# Editing a minibinder against a DUF1826 domain-containing protein

The target is a DUF1826 domain-containing protein from an Alphaproteobacteria bacterium.

Target sequence: MSLILAKNISEFKNFSHTDSKLIIYERRAPEGSANFFKKLIKIDFSVNAEISKFDTKNNIKSALSDVLSFEIKSSIFYETWINDITHVCEIFCDIQNTSSISMWIGSKRGCKRFHIDNVPQRLLITYSGEGTEWLPDAAADKSAYLNGEPNEKILKFPQKKQFVNEWDIAIFKGGSEGLLHRTPDSALKKNSILLRLDHADYWKNIYNNIS

Starting binder sequence: SELLKEYESFKKFLKIVIEFLYKEVEKMKKSGSSSSSSVSKLIELMEDIADQLMLIYYKLKRKVKEEEAKE

All structures and changes in binding described here are computed predictions, not measurements.

## Candidate 1: glutamate in place of Val25, threonine in place of Lys29 and Ser34, tyrosine in place of Met46

This candidate is far less likely to bind than the starting design, by the model. Originally, binder Val25 and Met46, on the first and second helices, rest against target Trp203, while binder Lys29 and Ser34 hydrogen-bond to target Ser102 and the Asn48 backbone. None of the replacements holds a steady contact, and the binder sits differently. Charge beside the Trp203 ring may be unfavorable, but no edit is tested alone. The starting design remains the working design.

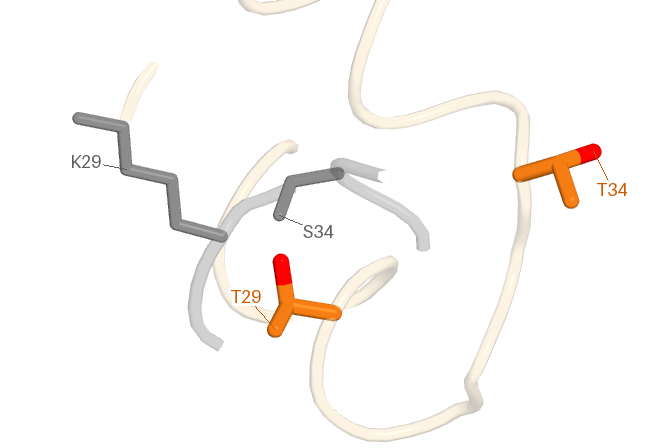
Threonine in place of binder Ser34 and Lys29, with the old binder laid onto the new pose, old side chains gray and new ones orange; target residues, blue in close-ups, are too distant to appear. Each close-up shows one of several predicted models, with close polar atoms joined by dashes; the text counts only contacts that most of the models share.

## Candidate 2: phenylalanine in place of Leu21

The edit is predicted to strengthen binding. Both side chains reach from the binder's first helix to target Trp203, but an aromatic ring plausibly fits the broad indole better. Elsewhere, binder Arg62 gains contact with target Leu146, while binder Lys29 and Ser37 lose hydrogen bonds. This becomes the working design.

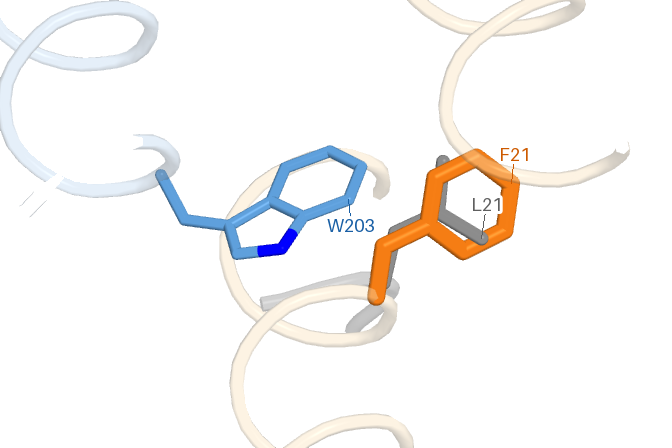
Phenylalanine in place of binder Leu21, with target Trp203.

## Candidate 3: alanine in place of Val25, methionine in place of Ser37, lysine in place of Glu44, phenylalanine in place of Tyr58

The combination comes out far behind in the prediction and is dropped. Binder Glu44, on the second helix, hydrogen-bonds to target Ser46 and Trp104 and lies against Arg109. Lysine keeps none of this, perhaps because the arginine repels it. Binder Ala25 only grazes target Trp203, binder Met37 finds no stable partner, and binder Phe58 settles against target Asn209. Their separate effects are unknown.

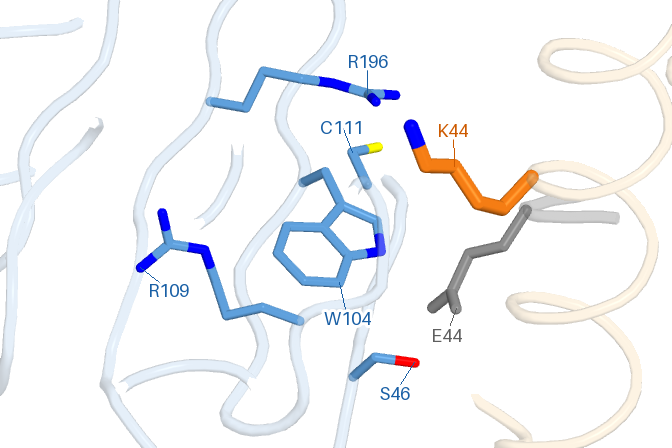
Lysine in place of binder Glu44, with target Ser46, Trp104, Arg109, Cys111 and Arg196.

## Candidate 4: methionine in place of Lys29

By the model, this candidate is more likely to bind. In the working design, binder Lys29 merely brushes target Glu50 from the first helix. Methionine lies against Asn48 and Ala49 of the same target strand, suggesting that a flexible, uncharged chain covers this surface better. Binder Glu47 also gains a hydrogen bond to target Tyr202. The edit is carried forward.

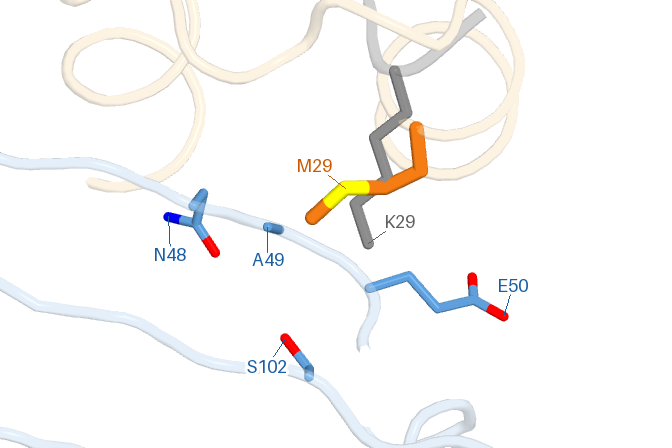
Methionine in place of binder Lys29, with target Asn48, Ala49, Glu50 and Ser102.

## Candidate 5: arginine in place of Lys41

Predicted binding is essentially unchanged. On the binder's second helix, lysine makes only glancing contact with target Ser46 and Lys108, and arginine with Ser46 alone. The edit preserves the charge, adds no firm interaction and is not kept.

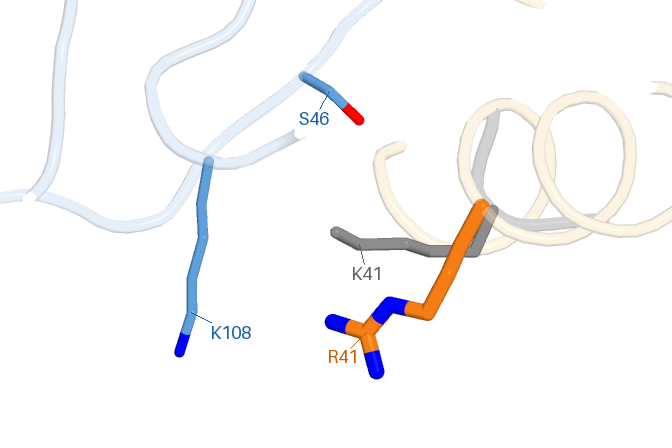
Arginine in place of binder Lys41, with target Ser46 and Lys108.

## Candidate 6: isoleucine in place of Leu14, asparagine in place of Ser40 and Tyr57, aspartate in place of Glu44

Together these edits are predicted to weaken binding greatly, and they are discarded. Binder Tyr57 lies against target Ile210 and hydrogen-bonds to the Ser211 backbone; the smaller asparagine offers only a bond to the Ile210 backbone. Binder Ile14 still meets Ile210. Binder Asn40 and Asp44 both gain hydrogen bonds to target Asn48, and Asp44 forms a salt bridge with target Arg109. These polar gains may not offset the lost aromatic packing, though the cause is not isolated.

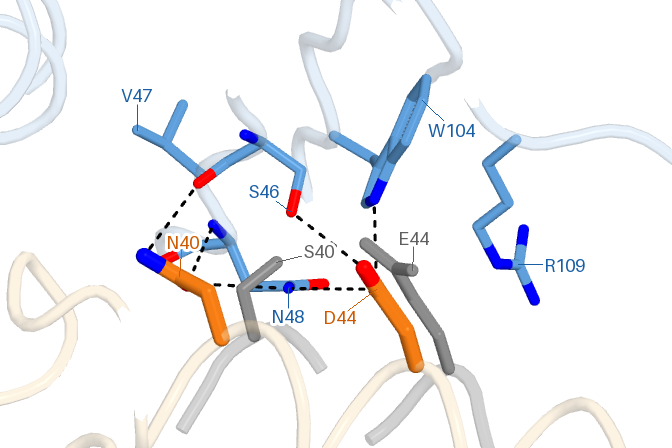
Aspartate in place of binder Glu44 and asparagine in place of Ser40, with target Ser46, Val47, Asn48, Trp104 and Arg109.

## Candidate 7: leucine in place of Ser35

Leucine comes out behind in the prediction, so serine stays. In the loop between the binder's helices, serine touches target Ala63, whereas leucine meets target Asn48. Binder Ser34, Ser40 and Glu47 lose hydrogen bonds to target Asn48, Ser46 and Tyr202, respectively, although Ser40 gains one to the Asn48 backbone. The added bulk may unseat the loop.

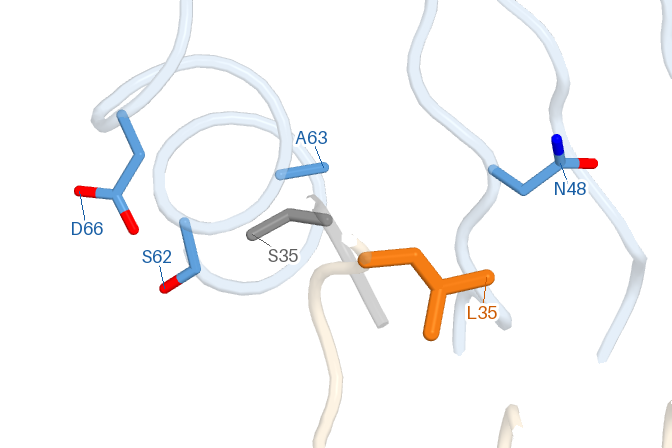
Leucine in place of binder Ser35, with target Asn48, Ser62, Ala63 and Asp66.

## Candidate 8: phenylalanine in place of Arg62

The model finds this candidate about as likely to bind as the working design, which is retained. Late in the second helix, binder Arg62 hydrogen-bonds to target Ser143 and Asn147 and touches Leu146. Phenylalanine keeps only the Leu146 contact, suggesting that those bonds contribute little.

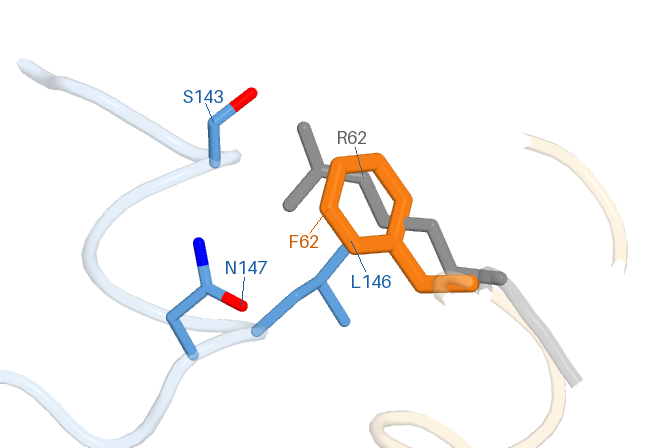
Phenylalanine in place of binder Arg62, with target Ser143, Leu146 and Asn147.

## Candidate 9: methionine in place of Glu44

The prediction is about level, and the edit is not adopted here. Methionine gives up glutamate's hydrogen bonds but still lies against target Trp104 and Arg109. Binder Ser40 picks up a hydrogen bond to Trp104, while binder Asp48 loses its salt bridge to Arg109. Packing may matter more than negative charge at this position.

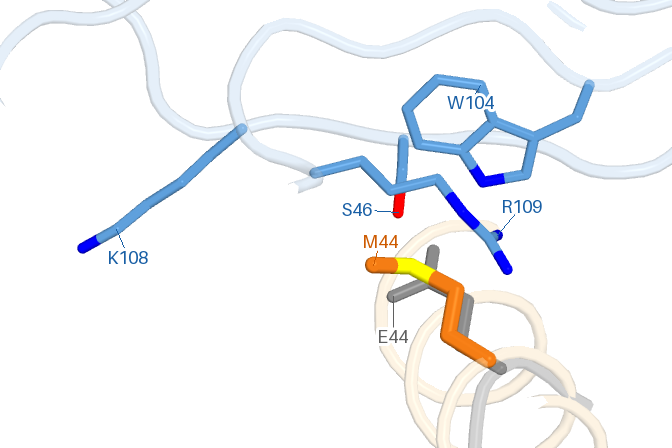
Methionine in place of binder Glu44, with target Ser46, Trp104, Lys108 and Arg109.

## Candidate 10: glycine in place of Tyr22 and Ser34, threonine in place of Ser37, methionine in place of Glu44

This set comes out ahead in the prediction, and all four edits enter the working design. Binder Gly34 makes a backbone-to-backbone hydrogen bond with target Asn48, perhaps helped by glycine's flexibility. Binder Thr37 touches target Phe45 and bonds to the Ser46 backbone, where serine had only marginal contact. Nearby, binder Lys41 gains a salt bridge to target Asp44, and binder Ser40 adds bonds to target Val47 and Trp104.

Binder Met44 again rests on target Trp104 and Arg109, while Gly22 largely surrenders tyrosine's contacts with target Trp203 and Lys204. Because methionine alone is neutral, the gain presumably needs at least one of the other edits.

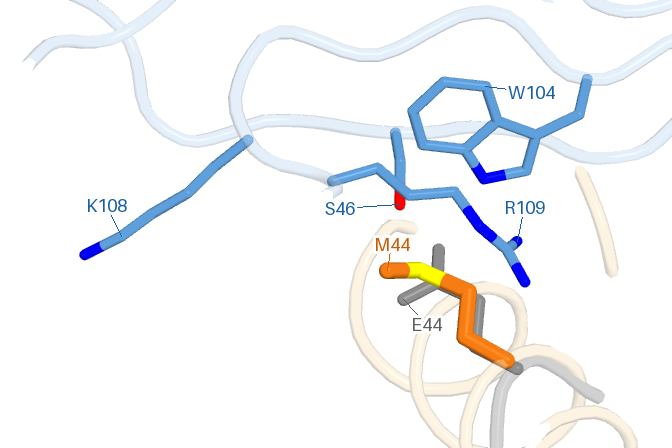
Methionine in place of binder Glu44, with target Ser46, Trp104, Lys108 and Arg109.

## Candidate 11: aspartate in place of Lys15, methionine in place of Ala50, lysine in place of Leu55, tryptophan in place of Tyr57

These edits leave the binder less likely to bind, by the model, and are set aside. Binder Trp57 keeps tyrosine's contact with target Ile210 but not its hydrogen bonds to Ser211. Binder Asp15 retains target Tyr207 but loses Ile210, and binder Lys55 loses leucine's packing against target Tyr145. Binder Met50 extends beyond target Trp203 to Ile206, apparently without making up for these losses.

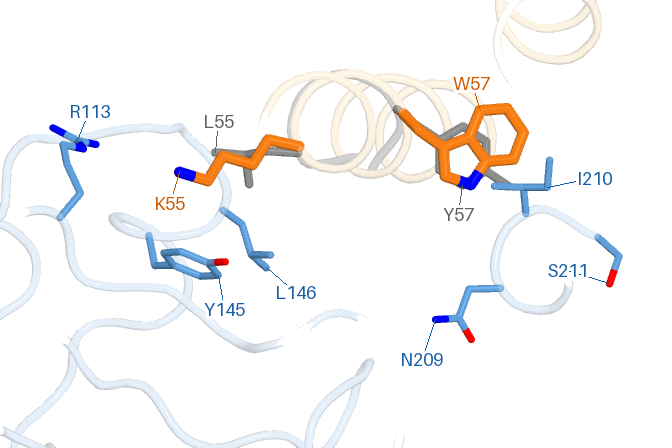
Tryptophan in place of binder Tyr57 and lysine in place of Leu55, with target Arg113, Tyr145, Leu146, Asn209, Ile210 and Ser211.

## Candidate 12: tryptophan in place of Ser40

Tryptophan is predicted to weaken binding and is not kept. From the second helix, binder Ser40 hydrogen-bonds to target Ser46, Asn48, Trp104 and the Val47 backbone. The indole touches Ser46 and Trp104 but makes none of these bonds, and binder Thr37 loses its hold on target Phe45 and Ser46. The site seems to suit a small polar group.

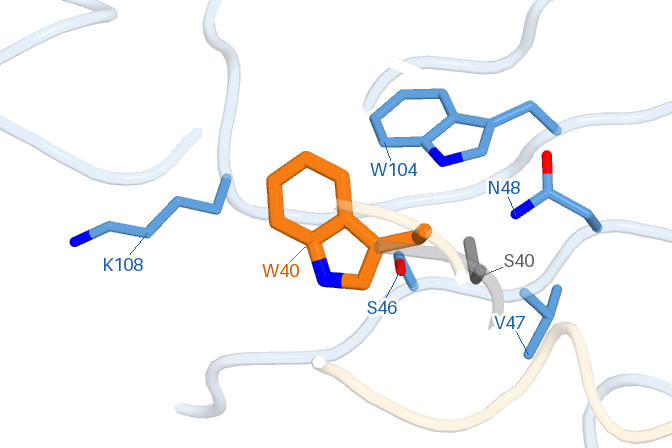
Tryptophan in place of binder Ser40, with target Ser46, Val47, Asn48, Trp104 and Lys108.

## Candidate 13: phenylalanine in place of Leu14 and Leu55, methionine in place of Gly22, alanine in place of Gly34

The candidate falls far behind in the prediction, leaving the working design unchanged. Beforehand, binder Leu14, Leu55 and Gly34 engage target Ile210, Tyr145 and Asn48, respectively, and Gly22 skims target Trp203. Every replacement is larger, so crowding is possible, but the model cannot place this binder reliably and no contacts explain the result.

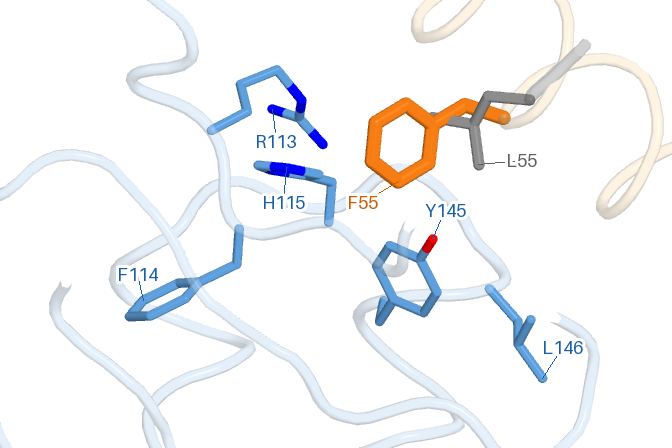
Phenylalanine in place of binder Leu55, with target Arg113, Phe114, His115, Tyr145 and Leu146.

## Candidate 14: leucine in place of Met44

Predicted binding hardly moves, and methionine stays. Binder Leu44 keeps the contact with target Trp104 but not Arg109, and binder Glu47 and Asp48 lose their salt bridges to that arginine. Trp104 packing, shared by glutamate, methionine and leucine, may be the more important interaction.

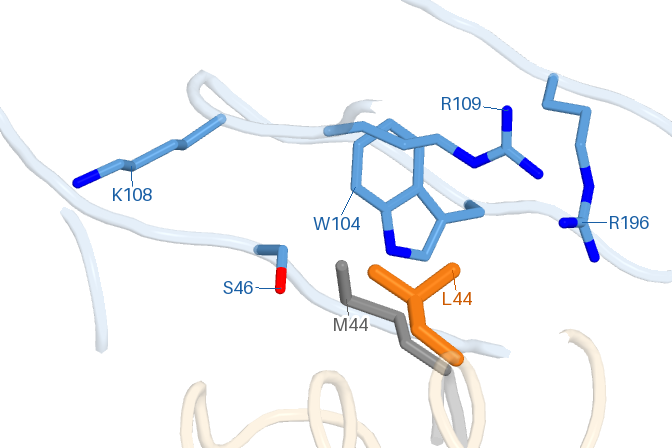
Leucine in place of binder Met44, with target Ser46, Trp104, Lys108, Arg109 and Arg196.

## Candidate 15: tyrosine in place of Arg62

Tyrosine comes out neither ahead nor behind in the prediction and is not adopted. Binder Arg62 now only grazes target Leu146 and Asn147. Tyrosine rests on Leu146 and hydrogen-bonds to target Ser143, but added contacts at this edge appear to bring little.

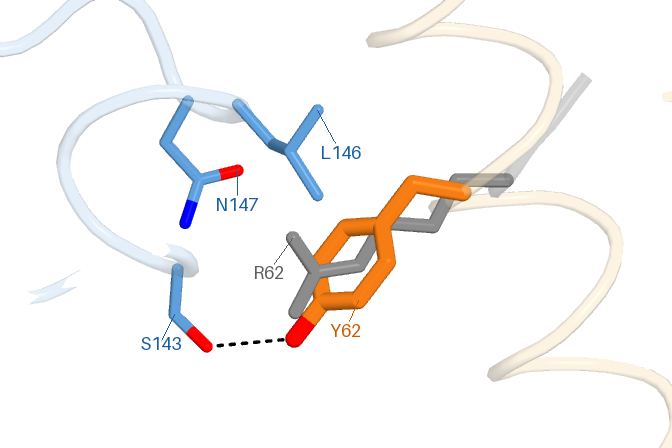
Tyrosine in place of binder Arg62, with target Ser143, Leu146 and Asn147.

## Candidate 16: phenylalanine in place of Arg62

On the current working design, this edit again leaves predicted binding about the same, so arginine remains. Binder Phe62 has no lasting target contact, and losing arginine's faint ones appears to cost little.

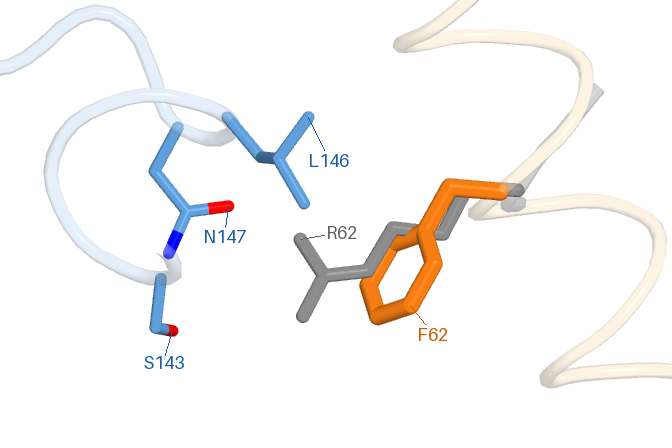
Phenylalanine in place of binder Arg62, with target Ser143, Leu146 and Asn147.

## The final design and the target's preferences

Candidate 10 is the best design overall. It carries Phe21, Gly22, Met29, Gly34, Thr37 and Met44, has a confidently modelled interface, and comes out far ahead of the starting design in the prediction.

Final binder sequence: SELLKEYESFKKFLKIVIEFFGKEVEKMMKSGSGSSTSVSKLIMLMEDIADQLMLIYYKLKRKVKEEEAKE

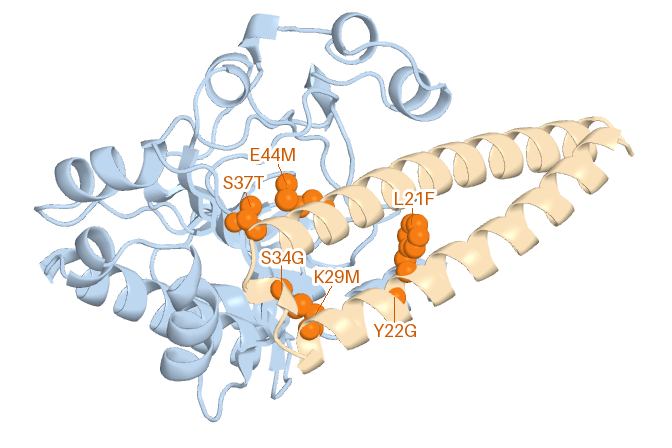
The final complex, target pale blue and binder pale orange, with side chains that differ from the start as orange spheres.

The predictions favor nonpolar cover for the target helix bearing Trp203, Ile206, Tyr207 and Ile210. Binder Leu14, Ile18, Val25, Ala50 and Met54 supply it, with phenylalanine preferred to leucine at position 21. Binder Tyr57 combines packing on target Ile210 with hydrogen bonds to Ser211, and binder Leu55 covers target Tyr145.

Along the target strand from Ser46 to Glu50, the predictions favor methionine at binder position 29 and small residues nearby: serine at 35 and 40, with Gly34 and Thr37 supported only as part of a group. Binder position 44 accepts glutamate, methionine or leucine against target Trp104. Binder Glu47 and Asp48 complement target Arg109, though these salt bridges appear dispensable, and the edits tried at binder positions 41 and 62 make little predicted difference.

The clearest thing to avoid is bulk at binder positions 35 and 40. Less certainly, because the evidence comes from combined edits, the predictions disfavor lysine facing target Arg109 and replacements that strip packing or hydrogen bonds from target Trp203, Ile210 and Ser211.